Researcher: An aspartate stands out among mostly nonpolar neighbours on one helix of our target, the protein component of ribonuclease P from Actinomycetota.

The target sequence is: MLTASNRLRSSAEFTATTRNGFRVAKTHLVAHFHLPSGASGPAKVGFTVSSAVGGSVVRHRVTRQLRAGCQGLVADLPAGSRLVVRALPAAAQASTSDLQDELRAVVCAVIAKSTAQ

The starting nanobody is: ELQLVESGGGLVQAGGSLTVSCAASGFAVSNYLMGWSRQAPGKERELVAGIFLSGSTEYADTVKGRFTISRDNAKNTLYLQMNSLKPEDTAMYYCARWPNYRDGDESAKVYWGQGTQVTVSG

Structure prediction before any mutation:
Amino acid sequence: MLTASNRLRSSAEFTATTRNGFRVAKTHLVAHFHLPSGASGPAKVGFTVSSAVGGSVVRHRVTRQLRAGCQGLVADLPAGSRLVVRALPAAAQASTSDLQDELRAVVCAVIAKSTAQ
Amino acid sequence: ELQLVESGGGLVQAGGSLTVSCAASGFAVSNYLMGWSRQAPGKERELVAGIFLSGSTEYADTVKGRFTISRDNAKNTLYLQMNSLKPEDTAMYYCARWPNYRDGDESAKVYWGQGTQVTVSG
Repeated sequence: MLTASNRLRSSAEFTATTRNGFRVAKTHLVAHFHLPSGASGPAKVGFTVSSAVGGSVVRHRVTRQLRAGCQGLVADLPAGSRLVVRALPAAAQASTSDLQDELRAVVCAVIAKSTAQ
Repeated sequence: ELQLVESGGGLVQAGGSLTVSCAASGFAVSNYLMGWSRQAPGKERELVAGIFLSGSTEYADTVKGRFTISRDNAKNTLYLQMNSLKPEDTAMYYCARWPNYRDGDESAKVYWGQGTQVTVSG
């Protein structure tokens, strides 16, 4: 489970990350990654699972799958960074392993971008 | 003192196999995202494979299915097994350690080894 220190909470943080972030699109999700100037502390992850994904049972399941998938990855993200993961409608039919594979690929992509210097 | 020392590079025929290794000291490889990057002459360094703190792995599309990253925590050593090698795989291969922010290391610095040359002929 993601700890409270690794969770994006405010709508302002979600909006800033989505607007300013590097976008990575996969089959079942879209991610936005942002490393704000002067940011510090642990990386933070937020999730968006709208009604387009399904009813409340489906949305709760997809949210749990995404949170669990990020638990083992969050320490690998740069300090002060922000990641917003949006479930696409196809996520309703994704396996846990499909979502985990895409989350790993997202983290790999953002790490590769941060080391390209 | 923090060190990453790669070894095992060499000349190999196309279609062949080779394993490179990275001996780490000054830290435990299990506590960091570790990986392999490569750089061919005149090209930018590219990530080849990564192994996360959890032990999960990820690969660049160009090597997926051919390369396998692993670590031996008791020997504090990272490995890259390369199969079905192609001339395009010719590069200097570098071991890398990315920052770990759970332990209070807030540096954004990636630590690199000196590299080991892999040359694929044919």

Modeller: All the structures and binding outcomes here are computational estimates, and none has been measured. Numbering runs sequentially along each chain, without an antibody scheme. Each variant makes one change to the binder and is compared with the current lead, the best design so far.

Researcher: If we make p.Leu53Ile in CDR2, do we lose affinity?

Modeller: The starting design has no reliable pose, so Leu53's contacts are unknown. But no, we gain predicted affinity, and this variant becomes the current lead. Ile53 rests against target Ala75 and Asp76, with a backbone hydrogen bond to Asp76. Isoleucine branches close to the backbone, which may steady the loop.

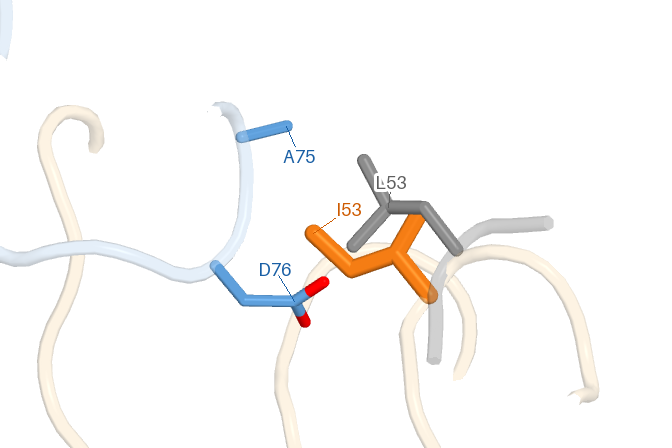
The p.Leu53Ile change, with the old side chain gray, the new one orange, and target Ala75 and Asp76 blue. Only one of the repeated predictions is pictured each time, with dashes for its possible hydrogen bonds; the text goes by what most predictions agree on, which may be fewer bonds.

Researcher: Asn100 in CDR3 lies against target Asp76. What is the expected binding outcome of p.Asn100Trp?

Modeller: Probably greatly diminished binding. The nanobody can no longer be placed with confidence, perhaps because the indole is too bulky here.

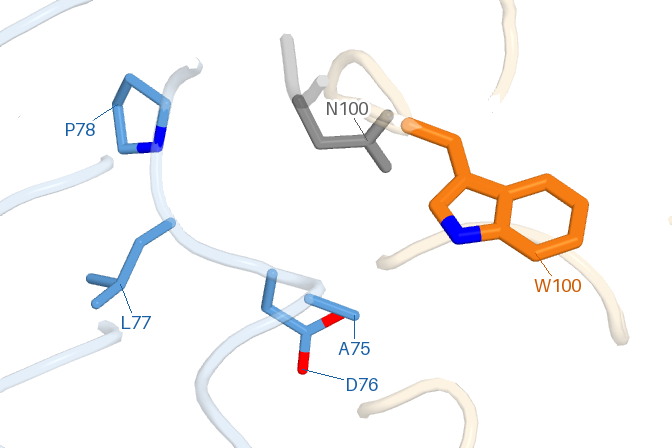
The p.Asn100Trp change beside target Ala75, Asp76, Leu77 and Pro78.

Researcher: Ser56 in CDR2 just grazes target Arg104. How would p.Ser56Gly change the interaction?

Modeller: It is predicted to weaken it, leaving no dependable pose. That faint contact explains little, though glycine may loosen the loop.

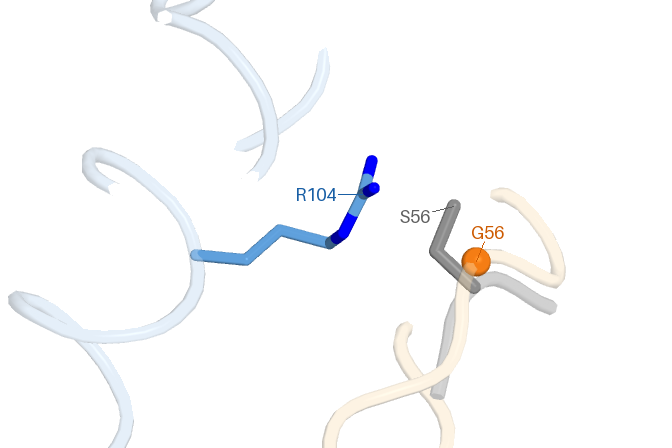
The p.Ser56Gly change beside target Arg104.

Researcher: Binder Ile53 meets target Ala75 and Asp76. If we make p.Ile53Lys, do we lose affinity?

Modeller: Yes, predicted affinity falls, and the pose becomes uncertain. Lysine could in principle pair with an aspartate, but compact nonpolar packing seems to matter more.

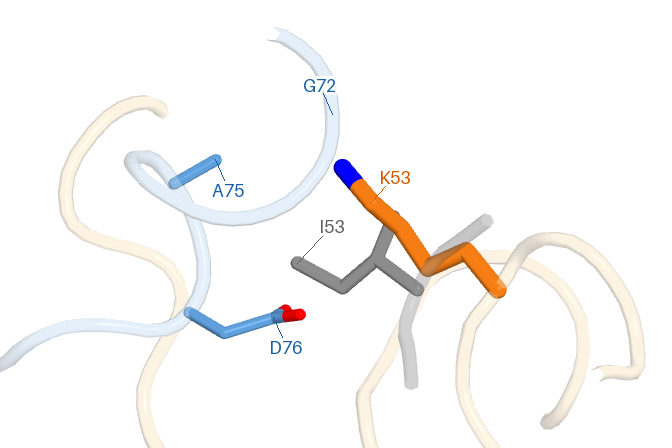
The p.Ile53Lys change with target Gly72, Ala75 and Asp76.

Researcher: Leu33 in CDR1 also leans on target Asp76. What should we expect from p.Leu33His?

Modeller: Probably much weaker binding. No convincing pose emerges, suggesting that a flat, polar ring cannot reproduce leucine's packing.

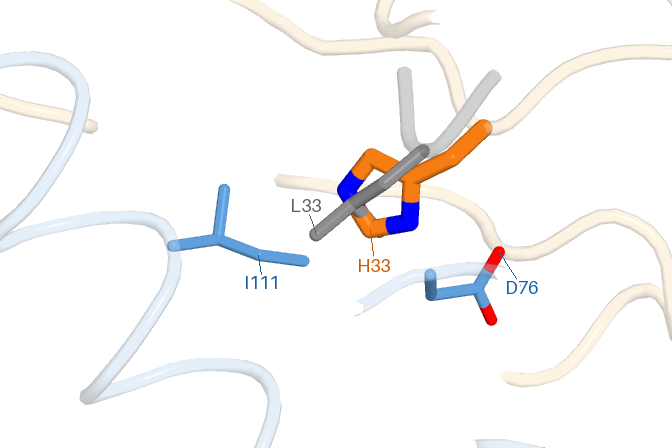
The p.Leu33His change with target Asp76 and Ile111.

Researcher: Back at binder Asn100, against target Asp76, how would p.Asn100Thr change the interaction?

Modeller: It would be expected to weaken it, and the binder's placement becomes unclear. Threonine is small and polar, so bulk cannot explain both changes here. Asparagine's particular shape or backbone preferences may count.

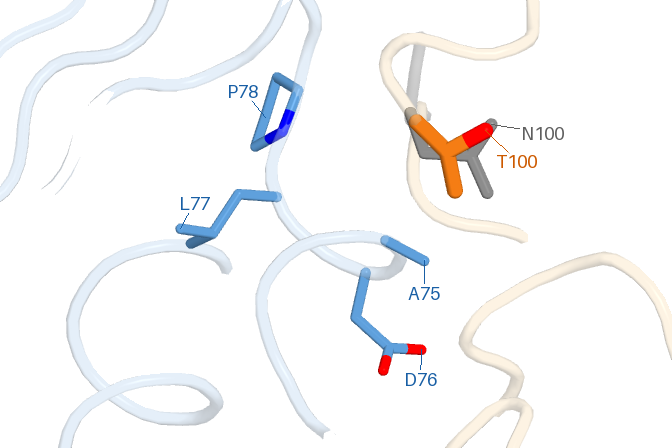
The p.Asn100Thr change beside target Ala75, Asp76, Leu77 and Pro78.

Researcher: If we make p.Leu33Asn, replacing the leucine that rests on target Asp76, do we lose affinity?

Modeller: Yes, computed affinity falls sharply, with no reliable pose. Asparagine is close to leucine in size, so this and the histidine result point to a need for nonpolar character.

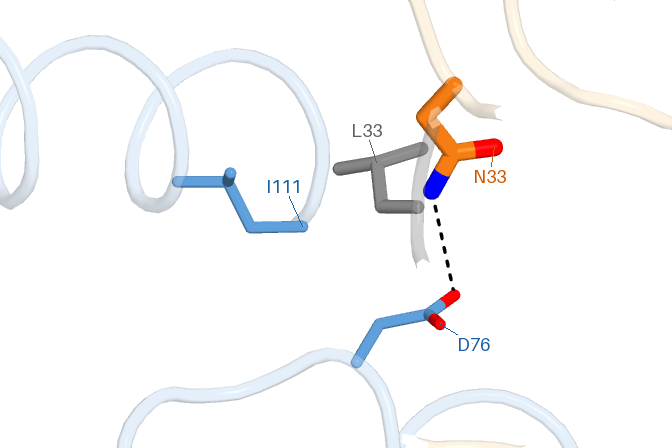
The p.Leu33Asn change with target Asp76 and Ile111.

Researcher: Tyr101 in CDR3 sits against target Ala75 and Ala79. What is the expected outcome of p.Tyr101Gly?

Modeller: Probably greatly improved binding, so the current lead now carries Ile53 and Gly101. The glycine only brushes target Ala79, but packing appears elsewhere: binder Leu47 on target Ala112, binder Pro99 on target Pro78, and binder Ala108 on target Leu35. Removing the ring, or freeing the backbone, may let the rest of the nanobody settle closer.

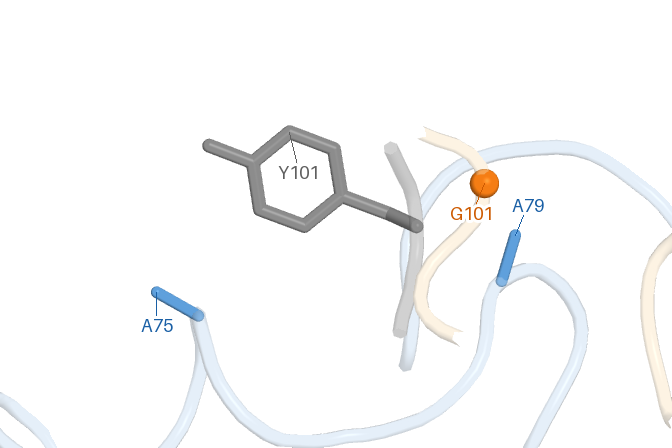
The p.Tyr101Gly change beside target Ala75 and Ala79.

Researcher: Tyr32 in CDR1 makes only glancing contact with target Asp76. How would p.Tyr32Ile affect the interaction?

Modeller: It would weaken it greatly, by prediction. Ile32 keeps that light contact, and binder Asn100 even gains a hydrogen bond from its backbone to that of target Ala79. The contacts don't explain the loss.

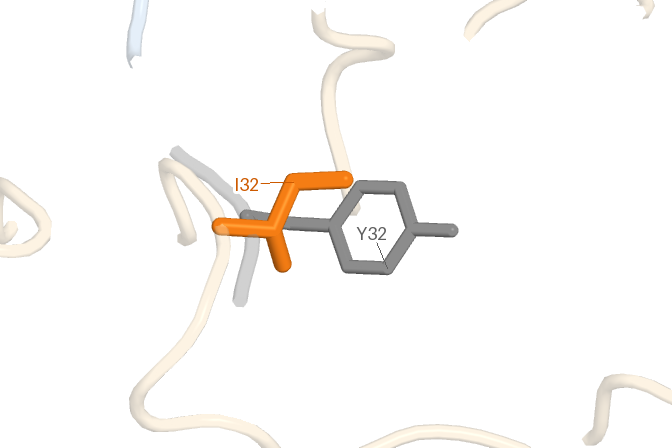
The p.Tyr32Ile change, with no target residue close enough to draw.

Researcher: Phe52 in CDR2 nestles against target Leu73, Asp76, Arg104 and Cys108. If we make p.Phe52Arg, do we lose affinity?

Modeller: Yes, modelled affinity drops steeply, and no trustworthy pose remains. The ring bridges two target helices. Arginine probably suits that partly nonpolar surface poorly, and would bring a like charge near target Arg104.

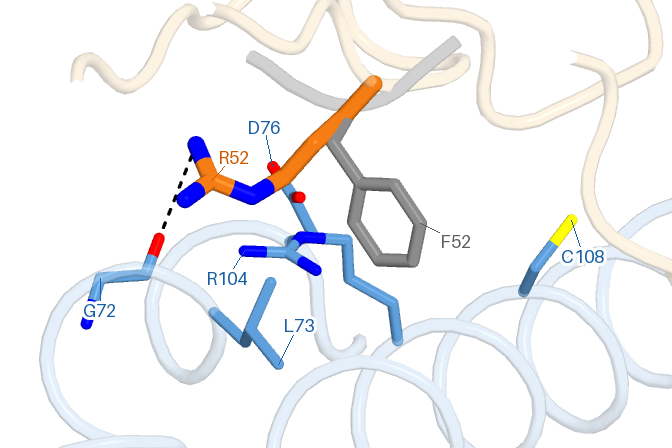
The p.Phe52Arg change among target Gly72, Leu73, Asp76, Arg104 and Cys108.

Researcher: Ser107 in CDR3 has no consistent contact with the target. What is the expected outcome of p.Ser107Asp?

Modeller: Probably diminished binding. The aspartate finds no steady partner either, so direct contacts offer no explanation.

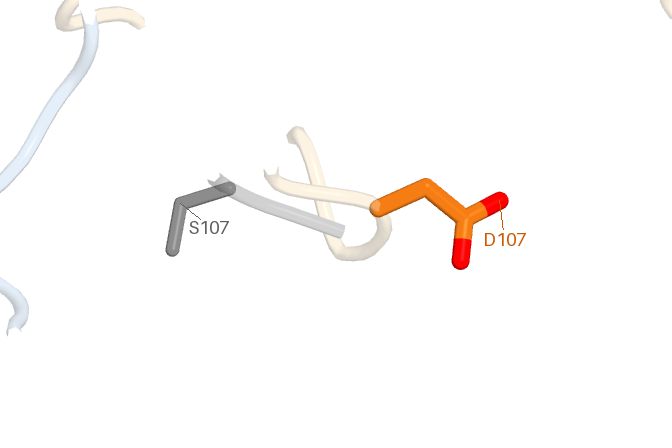
The p.Ser107Asp change, with the old binder laid onto the new pose and no target residue near enough to draw.

Researcher: Arg102 in CDR3 only skims target Ala75. How would p.Arg102Tyr change the interaction?

Modeller: It is predicted to weaken it severely, leaving the pose unresolved. So slight a contact hardly accounts for that, and the arginine may instead support the loop's shape.

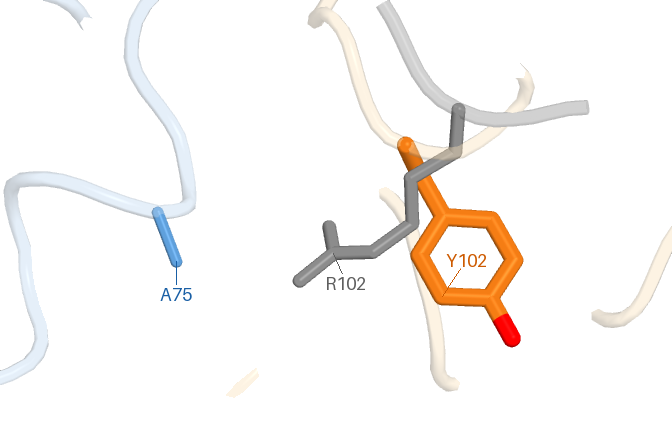
The p.Arg102Tyr change beside target Ala75.

Researcher: In the current lead, binder Asn100 lightly touches the target from Ala75 through Ala79. If we make p.Asn100Ile, do we lose affinity?

Modeller: Yes, predicted affinity falls a long way, although Ile100 packs against target Asp76. Tryptophan, threonine and isoleucine all trail asparagine, which may best accommodate the local backbone shape.

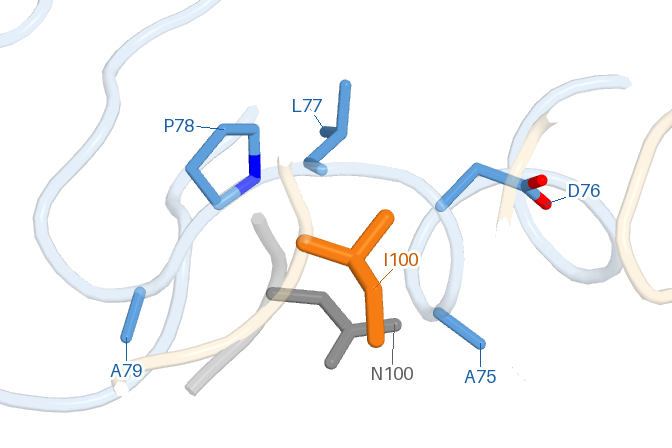
The p.Asn100Ile change alongside target Ala75 through Ala79.

Researcher: Binder Ile53 has its packing against target Ala75 and Asp76, plus the backbone hydrogen bond. What should we expect from p.Ile53Met?

Modeller: Probably weaker binding. Methionine keeps those contacts, but binder Leu33 loses the packing it has with target Ile111 in the current lead. The longer, more flexible side chain may shift how the binder sits.

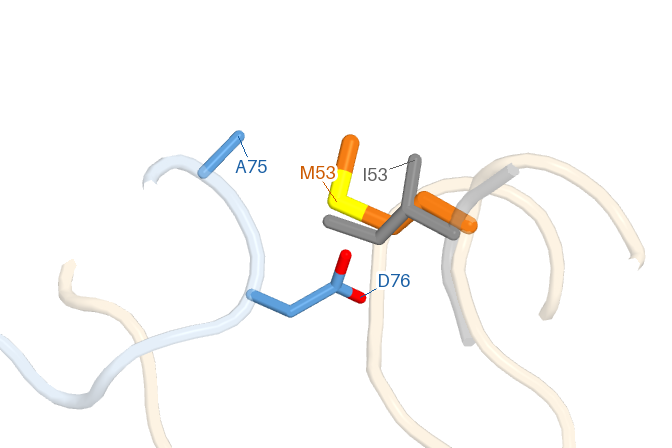
The p.Ile53Met change beside target Ala75 and Asp76.

Researcher: How would p.Ser107Asn change the interaction, given that the serine has no steady target partner?

Modeller: It likely wouldn't change predicted binding, and the current lead keeps serine. Asn107 also lacks a steady contact. Binder Asn100 gains packing on target Asp76 and binder Asp105 on target Ser40, while binder Ala108 loses target Leu35. These shifts may cancel. Since a neutral amide is tolerated, aspartate's cost may come from its charge.

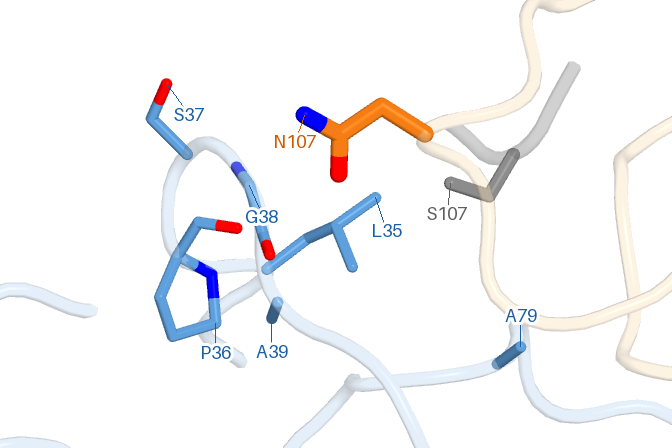
The p.Ser107Asn change with target Leu35 through Ala39, and Ala79.

Researcher: If we make p.Ile53Tyr, where isoleucine meets target Ala75 and Asp76, do we lose affinity?

Modeller: Yes, computed affinity falls heavily, and the binder has no clear placement. The ring is probably too large to sit so close to the helix.

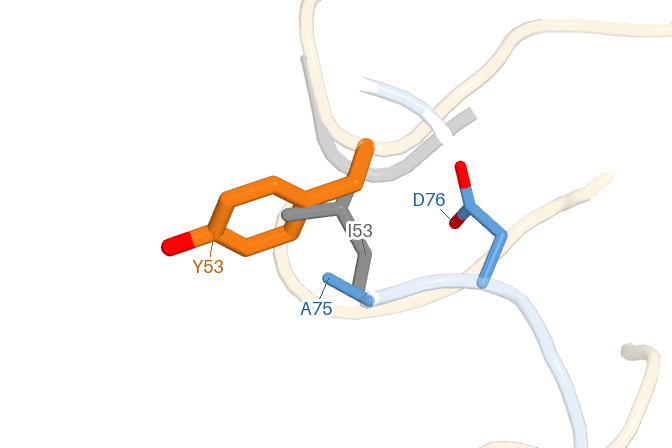
The p.Ile53Tyr change beside target Ala75 and Asp76.

Researcher: At that same contact with target Ala75 and Asp76, what is the expected outcome of p.Ile53Val?

Modeller: Probably diminished binding. Valine retains the packing and backbone hydrogen bond with target Asp76 but no longer rests on Ala75. Binder Asn100 gains packing on target Asp76, and binder Ala108 loses target Leu35. Branching alone seems insufficient without isoleucine's extra carbon.

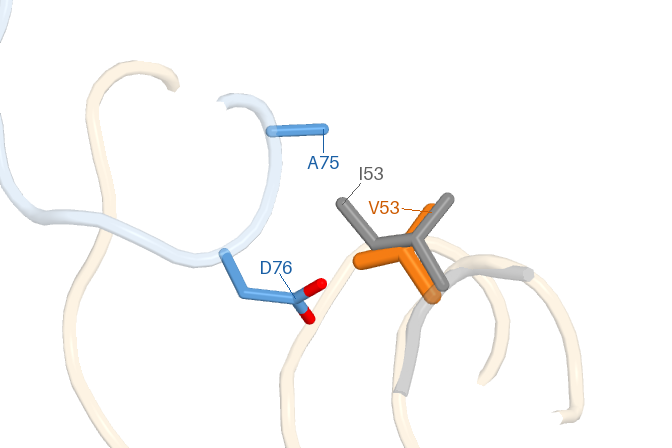
The p.Ile53Val change beside target Ala75 and Asp76.

Researcher: Returning to binder Arg102 and its faint contact with target Ala75, how would p.Arg102Leu change the interaction?

Modeller: It would be expected to weaken it greatly. Leucine makes no lasting target contact. With both aromatic and aliphatic replacements faring badly, arginine's charge or reach may matter, though the contacts don't show how.

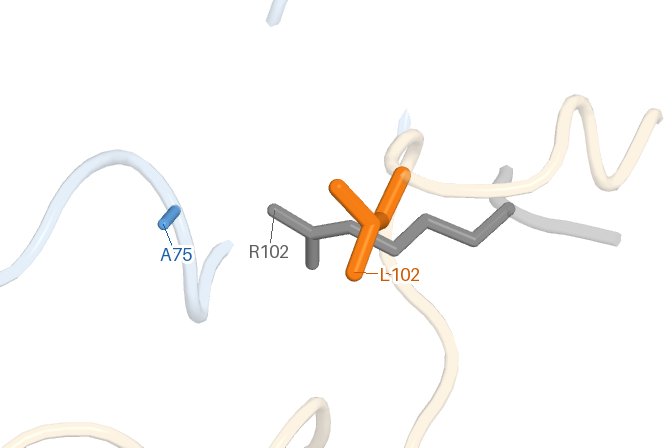
The p.Arg102Leu change beside target Ala75.

Researcher: Trp98 in CDR3 covers target Ile111, Ala112 and Thr115, and forms a hydrogen bond with Thr115. If we make p.Trp98Tyr, do we lose affinity?

Modeller: No, we gain predicted affinity, and the change joins the current lead. Tyr98 stays against target Ile111 and Ala112 but gives up Thr115, hydrogen bond included. Binder Pro99 now rests on target Thr115 instead of Pro78. The smaller ring may let CDR3 fit this helix better.

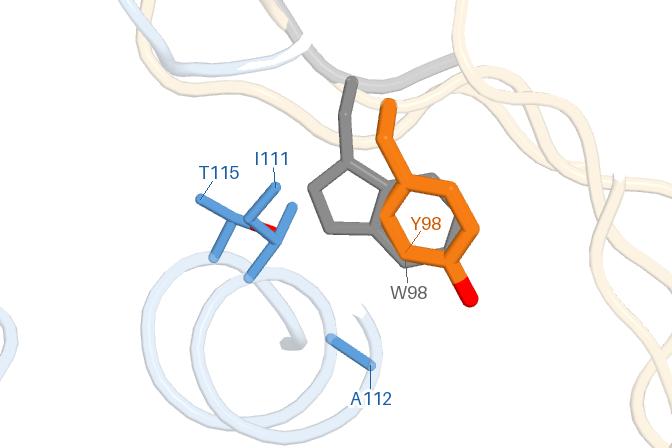
The p.Trp98Tyr change with target Ile111, Ala112 and Thr115.

Researcher: Which variant ranks highest overall?

Modeller: The one combining p.Leu53Ile, p.Tyr101Gly and p.Trp98Tyr. Its predicted binding is far better than the starting design's, and its interface is modelled with moderate confidence.

Its sequence is: ELQLVESGGGLVQAGGSLTVSCAASGFAVSNYLMGWSRQAPGKERELVAGIFISGSTEYADTVKGRFTISRDNAKNTLYLQMNSLKPEDTAMYYCARYPNGRDGDESAKVYWGQGTQVTVSG

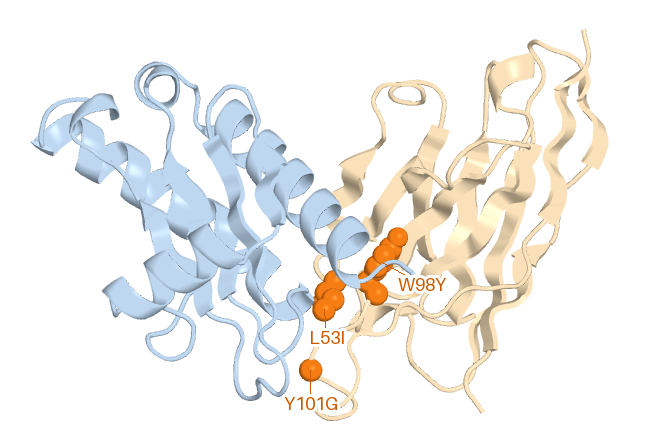
The whole final complex, with the target pale blue, the binder pale orange, and side chains that differ from the start as orange spheres.

Researcher: What does this target want from a binder?

Modeller: The predictions favor closely fitted, largely nonpolar packing across two helices. Around target Asp76, they favor the binder's aromatic Phe52, aliphatic Leu33, which also reaches target Ile111, and Ile53, which outranks shorter, longer, aromatic and charged alternatives, and even leucine.

Along the other helix, they prefer tyrosine to tryptophan at binder position 98, against target Ile111 and Ala112. The binder's framework Leu47 meets target Cys108 and Ala112, its Glu58 lies along target Arg104, Ala105 and Cys108, and its Pro99 and Val110 rest on target Thr115. No variant tests those four binder positions.

Elsewhere in the binder, the predictions favor glycine over tyrosine at 101, and keeping Tyr32, Ser56, Asn100 and Arg102 despite their light contacts. They argue against polar residues at 33, aspartate at 107, and a positive charge at 52 or 53, however inviting the target's nearby Asp76 looks.